Client: The target is UPF0235 protein SYN_00105 from Syntrophus, possibly just one domain of it, and the binder is a nanobody.

Target sequence: MFVIPIQERKNGVSFCVHVLPRSAKCALAGAQEGALRIKLTAPPVDGKANDECLEFLAGILGVKKGQMDIISGHTSRRKIVQIMNVPREPLENRLSTLLQDKLSGKDGRKDTASGRKA

Starting nanobody: QVQLVESGGSLVQPGGSLRLSCAASGRGFDFMIMGWFRQAPGKEREFVAAITSDGSTINYADSAKGRFTLSRDNTKNTVYLQMNSLKPDDTAVYYCAAGYFLPLKLRESSFDYWGQGTQVTVSS

Modelled complex:
């Protein structure tokens, strides 16, 4: 069982992410020390890791990248990410599901519902 | 926190039409993805249709495509499932579902809130 503290904000939620840079691929890497661990391919320079972090998280969570921002830790491997217009409990449930599915394989945007329209 | 109440389930003849409604109470409907699932006796609950919060994307199960139309009215916090050309195989309890995240897979675990269901019966 994992616990990632989700902090309620005025119009959304925030939580801590620990970035593992220079990985072979972007991937969810579990939860540790109150942070969601993610692997990114970008080096930790020029904000590229920040952009990749938000893009990866938006994809695996199923929200628009524009709903997300890094509000602290822009130059750190430990970042505080905010998601607008989402309450705490749905995010907790989504993260719990994602972390359980990690044990059975890689998850991402490959199996979204949008792939079944038409 | 959010309550969903379905209505409109009824007995109809094959080939008939029916409109289901799902009214949401609570905050945040404008940011929710809304969907319909159904469960026939002895079967697992299956996906029918889902619509994004702004209405820009609608996904249908193959069994619903071309016959069912999902729409939403954010001023009334309501989603509608218009069901045409109904068949006996459409007989099921229909459940409204809501979530804040695009489903990774079209399954129950992808939605956060559920209604109690409304019975649709298509009898020959």
């Amino acid at each position: 069982m994992f616990v990632i503290p989700i902090q309620e904000r005025k119009n959304g939620v925030s939580f801590c992410v620990h970035v593992l840079p220079r990985s072979a691929k972007c991937a969810l890497a579990g939860a540790q020390e109150g942070a969601l661990r993610i692997k990114l391919t970008a080096p930790p320079v020029d904000g590229k890791a920040n952009d990749e972090c938000l893009e990866f998280l938006a994809g695996i969570l199923g929200v628009k990248k524009g709903q997300m921002d890094i509000i602290s830790g822009h130059t750190s491997r430990r970042k505080i990410v905010q998601i607008m217009n989402v309450p705490r409990e749905p995010l907790e449930n989504r993260l719990s599901t994602l972390l359980q599915d990690k044990l059975s394989g890689k998850d991402g945007r490959k199996d979204t519902a949008s792939g079944r329209k038409a | 926190q959010v309550q969903l109440v379905e209505s409109g389930g009824s007995l109809v003849q094959p080939g008939g039409s029916l409109r289901l409604s799902c009214a949401a109470s609570g905050r945040g409907f404008d940011f929710m993805i809304m969907g319909w699932f159904r469960q026939a006796p002895g079967k697992e609950r299956e996906f029918v249709a889902a619509i994004t919060s702004d209405g820009s994307t609608i996904n249908y199960a193959d069994s619903a495509k071309g016959r069912f139309t999902l729409s939403r009215d954010n001023t009334k916090n309501t989603v509608y499932l218009q069901m045409n050309s109904l068949k006996p195989d459409d007989t099921a309890v229909y459940y409204c579902a809501a979530g804040y995240f695009l489903p990774l897979k079209l399954r129950e675990s992808s939605f956060d809130y559920w209604g109690q269901g409304t019975q649709v019966t298509v009898s020959s």

How does the starting design sit?

Consultant: The structures and binding outcomes here are all computed, with no experiment behind them. Residues are numbered sequentially along each chain, without an antibody scheme.

CDR3 makes most of the contact. Its F101 nestles among target L61, V63, V86, P90, L91 and R94, a largely hydrophobic patch where helices meet loops. Binder Y100 lies against target V86, P87 and P90, and binder D112 also meets P90. Binder L102 rests on target G62 and hydrogen-bonds through its backbone to G62 and R94. Binder L104 leans on target R94 and L98, and binder K105 on target D111. In CDR1, F31 touches target N85, while in CDR2, D54 forms a salt bridge with target K64.

Client: Compare the T57M variant with the starting design. Which is predicted to bind more tightly?

Consultant: Neither; they look equivalent. This CDR2 position has no lasting contact with the target as threonine or methionine, so the longer side chain apparently finds nothing to hold. The pose moves and binder K105 leaves target D111. The starting design remains the current lead.

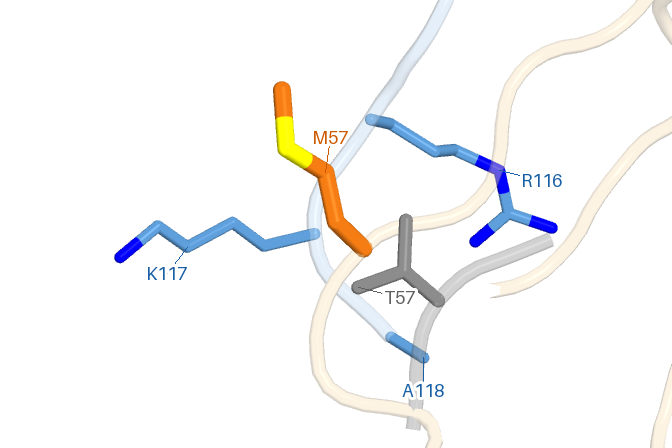
T57M near target R116, K117 and A118, with the old side chain gray, the new one orange and target residues blue. Only one of the repeated predictions is pictured each time, with dashes for its possible hydrogen bonds; the text follows the consensus of the predictions, so the two can differ.

Client: Does T57W+F101W+Y113V enhance binding?

Consultant: No, it is predicted to reduce binding, and it is dropped. The variant has no reliable placement, so its contacts are unknown. In the current lead, binder T57 is free and Y113, in CDR3, only grazes target P90. F101 is closely surrounded, which makes the bulkier tryptophan a suspect, but this variant cannot separate the replacements.

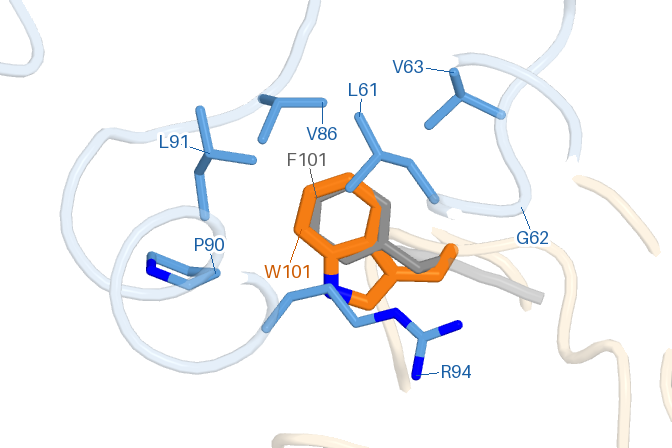
F101W with target L61, V63, V86, P90, L91 and R94.

Client: Following L104I, how does the binder compare with the current lead?

Consultant: It is expected to bind comparably, so leucine stays. Isoleucine keeps this CDR3 position against target R94 and L98 and adds T97. The side chains are hydrophobic isomers, and they seem to serve equally well here.

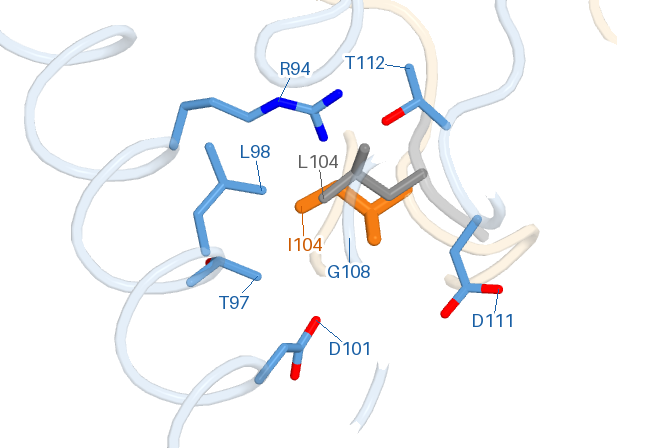
L104I with target R94, T97 and L98.

Client: Which binds more tightly, the P103V variant or the current lead?

Consultant: The P103V variant, by prediction, and it becomes the current lead. Proline at this CDR3 position just brushes target R94, and valine brushes L61 and R94. The pose changes: binder L102 loses its packing against target G62 and its hydrogen bond to R94, and binder L104 also leaves R94. Those contacts do not explain the gain. Removing proline's backbone constraint may let the loop settle more favorably.

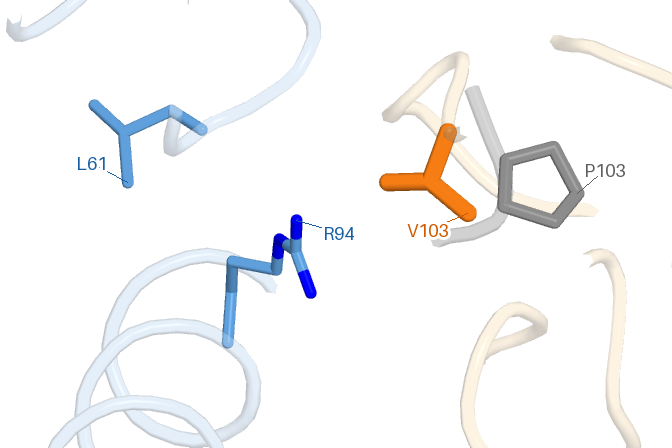
P103V with target L61 and R94, the old binder laid onto the new pose.

Client: Does G28F strengthen binding?

Consultant: No, the modelled binding is weaker, so glycine is kept. G28, in CDR1, has no persistent contact, whereas phenylalanine reaches target N11, N85, V86 and P87. As the binder repositions, its R27 hydrogen-bonds to the backbone of target K10 and its Y113 settles against target P90. Added contact is therefore no guarantee of a better prediction. The loop may need glycine's flexibility, or the new pose may fit less well overall.

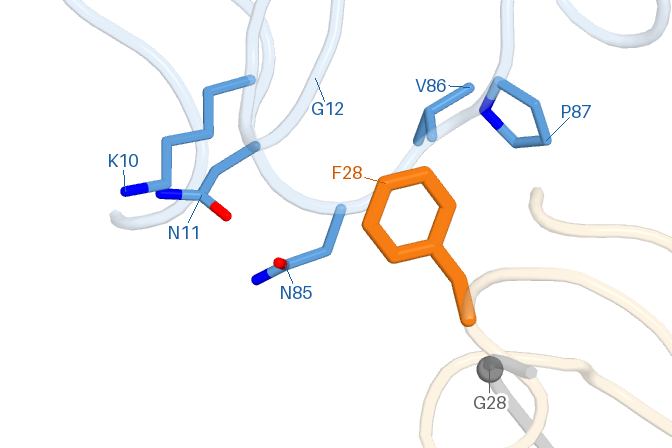
G28F with target N11, N85, V86 and P87.

Client: How does the binder fare after F31Y+F101L+R107N?

Consultant: It is predicted to bind far worse than the current lead and is set aside. No dependable pose emerges. Beforehand, binder F31 touches target N85, F101 fills the hydrophobic patch, and R107, in CDR3, has no stable partner. Leucine may fill that patch less well than a flat ring, though the other replacements could contribute.

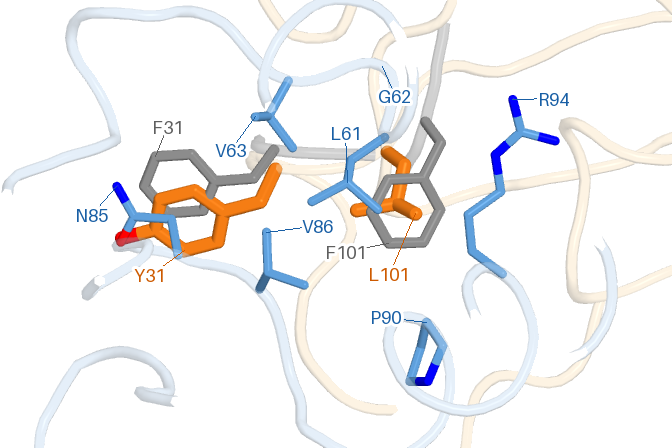
F101L and F31Y with target V63, N85, V86, P90 and R94.

Client: Between F101M+L104I+L106T and the current lead, which binds more tightly?

Consultant: The current lead, by a wide predicted margin, so it stands. The variant cannot be placed with confidence. Of these CDR3 residues, only F101 holds the target steadily in the current lead, and L104I was tolerated earlier. That suggests flexible methionine is a poor substitute for the ring, without isolating it as the cause.

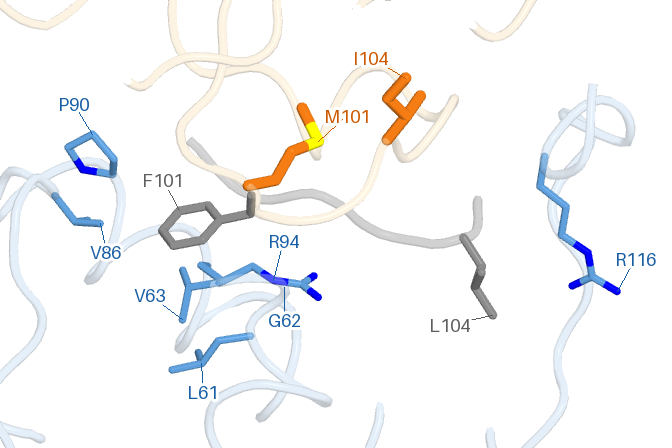
F101M and L104I with target V63, V86, P90, R94 and R116, the variant laid onto the earlier design's pose.

Client: Does D112V improve binding?

Consultant: No, it lowers predicted binding, and aspartate stays. Binder D112, in CDR3, rests against target P90, and valine loses that contact despite being more hydrophobic. The pose shifts, and a new hydrogen bond from binder S56 to target K64 does not appear to compensate. Aspartate may help hold CDR3 in a shape that meets P90.

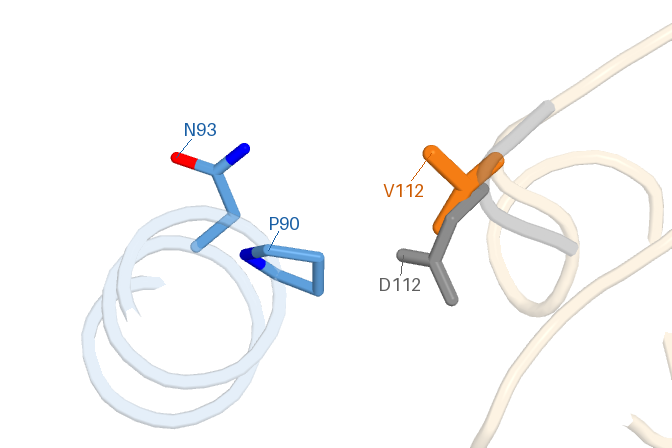
D112V with target P90 and N93.

Client: With F101W alone, how does the binder compare?

Consultant: Its computed binding is far worse, and the replacement is rejected. Phenylalanine fits among target V63, V86, P90, L91 and R94, while tryptophan leaves no trustworthy pose. This time the loss belongs to a single replacement. Together with the leucine and methionine variants, it suggests a site that needs a particular size and shape, beyond hydrophobic character.

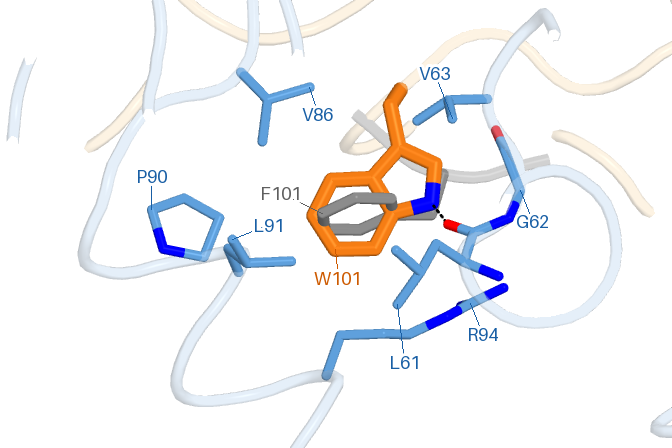
F101W with target V63, V86, P90, L91 and R94.

Client: Compare V103E with the current lead. Which binds more tightly?

Consultant: Neither; the predictions are about level, and valine is retained. Valine only skims target L61 and R94. In an adjusted pose, glutamate lies against R94 and forms a salt bridge with it. The charges match, but the cost of shedding water may cancel the benefit. Since such different residues perform alike, the earlier gain may owe more to removing proline than to adding valine.

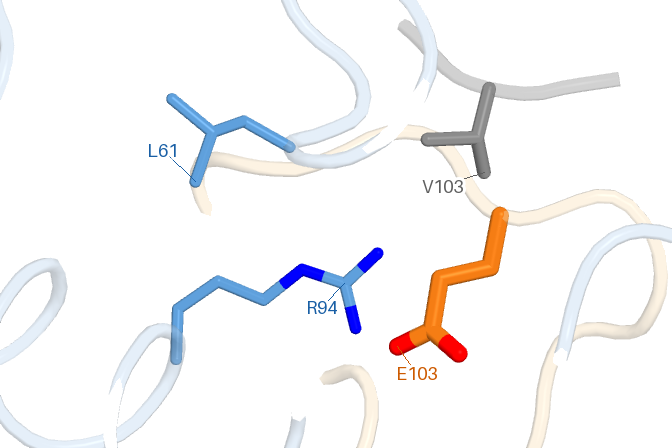
V103E with target L61 and R94.

Client: Does N59D+Y100L+K105L enhance binding?

Consultant: No, predicted binding falls sharply, and the current lead is unchanged. The variant's position on the target is uncertain. Binder N59, in CDR2, and K105, in CDR3, have no consistent contact beforehand, whereas Y100 covers target V86, P87 and P90. Aromatic rings pack well against proline, so losing this one is a plausible cause, though it is not tested alone.

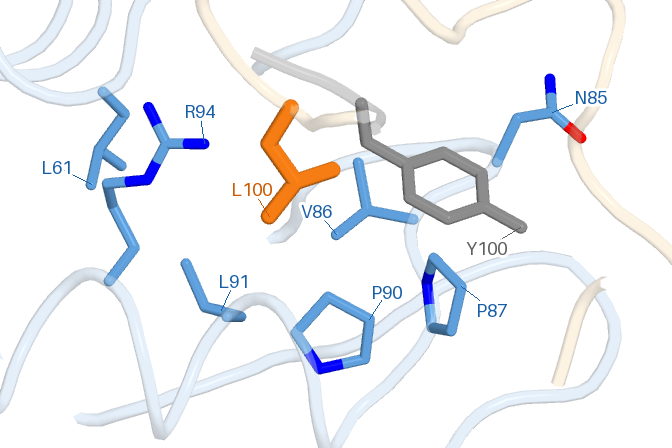
Y100L with target V86, P87 and P90.

Client: Following L102Y, how does the binder compare with the current lead?

Consultant: It is predicted to bind better and takes over as the current lead, with P103V retained. Leucine and tyrosine at this CDR3 position both make the same backbone-to-backbone hydrogen bond with target G62. The pose moves, but no new contact accounts for the improvement. The ring may help the loop sit well around that bond.

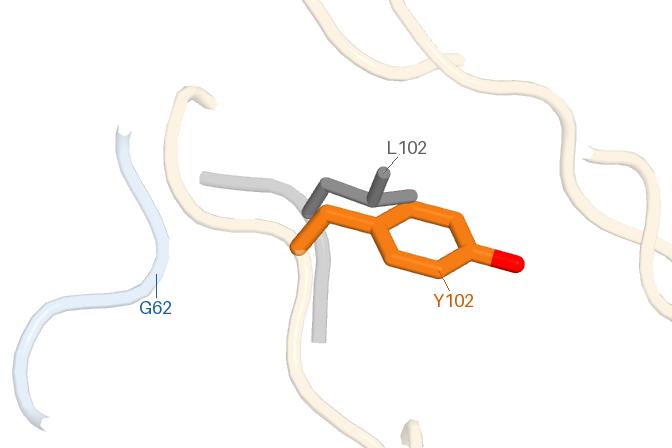
L102Y with target G62.

Client: Which binds more tightly, G28F+T52N+D112Y or the current lead?

Consultant: The current lead is favored by far in the predictions and is kept. The variant yields no credible pose. Binder G28 and T52, the latter in CDR2, make no regular contact beforehand, while D112 meets target P90. G28F and another replacement of D112 each fared worse alone, so both positions are suspects, but their shares cannot be assigned.

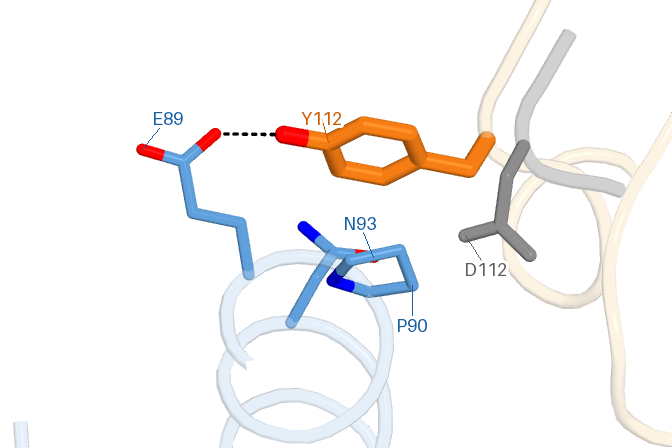
D112Y with target E89, P90 and N93.

Client: Does F31R+Y102F+R107S strengthen binding?

Consultant: No, predicted binding is essentially unaltered, so none of these is carried forward. Despite some movement of the binder, arginine at 31 still touches target N85, phenylalanine at 102 keeps the backbone bond with target G62, and position 107 remains unengaged. Unless the effects offset each other, the tyrosine hydroxyl is dispensable and position 31 can do without a ring.

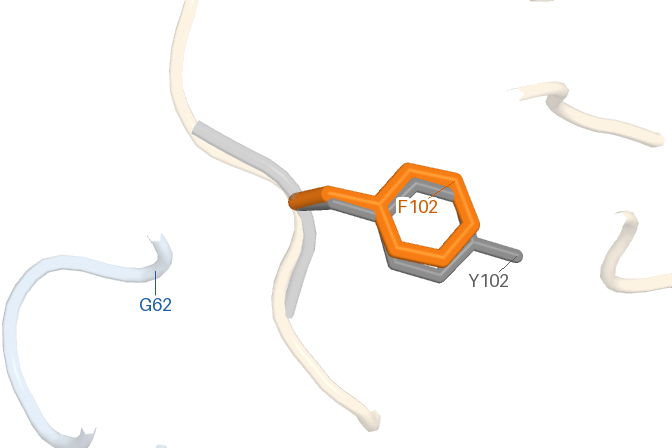
Y102F with target G62.

Client: After F31H+K105Y+L106Y, how does the binder compare?

Consultant: It is expected to bind better and becomes the current lead. Histidine at 31 keeps the contact with target N85. In CDR3, lysine at 105 lightly touches target K110, while tyrosine there lightly touches D111. Position 106 has no firm contact either way. The clearer changes come nearby as the pose shifts: binder Y102 now lies against target G62 and K64, and binder V103 against target D111. The replacements may act by reseating CDR3, but none can be credited individually.

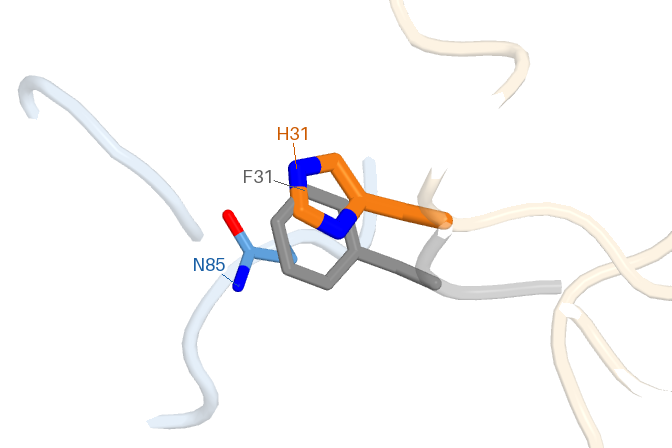
F31H with target N85.

Client: Which design is best overall, and what does this target want?

Consultant: The best carries F31H+L102Y+P103V+K105Y+L106Y. It is predicted to bind far better than the starting design, although its modelled interface is only moderately confident.

Final nanobody: QVQLVESGGSLVQPGGSLRLSCAASGRGFDHMIMGWFRQAPGKEREFVAAITSDGSTINYADSAKGRFTLSRDNTKNTVYLQMNSLKPDDTAVYYCAAGYFYVLYYRESSFDYWGQGTQVTVSS

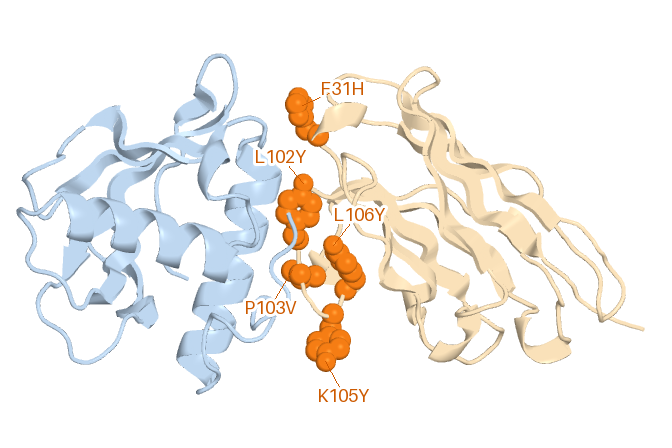
The whole final complex, with the target pale blue, the binder pale orange and side chains that differ from the start as orange spheres.

Consultant: The predictions favor phenylalanine at binder 101, set among target V63, V86, P90, L91 and R94. Beside it, they support keeping binder Y100 over target V86, P87 and P90, and binder D112 against P90. They favor an aromatic residue at 102, with its backbone bonded to target G62, and valine or glutamate over proline at 103.

Around that core, binder D54 keeps its salt bridge with target K64, though no variant tests it. Position 31 meets target N85 as phenylalanine, arginine or histidine. With H31, Y105 and Y106 introduced together, the final pose also engages target D111, through packing by binder V103, a backbone-to-backbone hydrogen bond from L104 and a salt bridge from R107.

The predictions argue against tryptophan at 101, phenylalanine at 28 and valine at 112. Less directly, they discourage leucine or methionine at 101, leucine at 100 and tyrosine at 112. They favor preserving the fit of the aromatic core and adjusting the loop beside it, since extra contacts alone do not reliably improve predicted binding.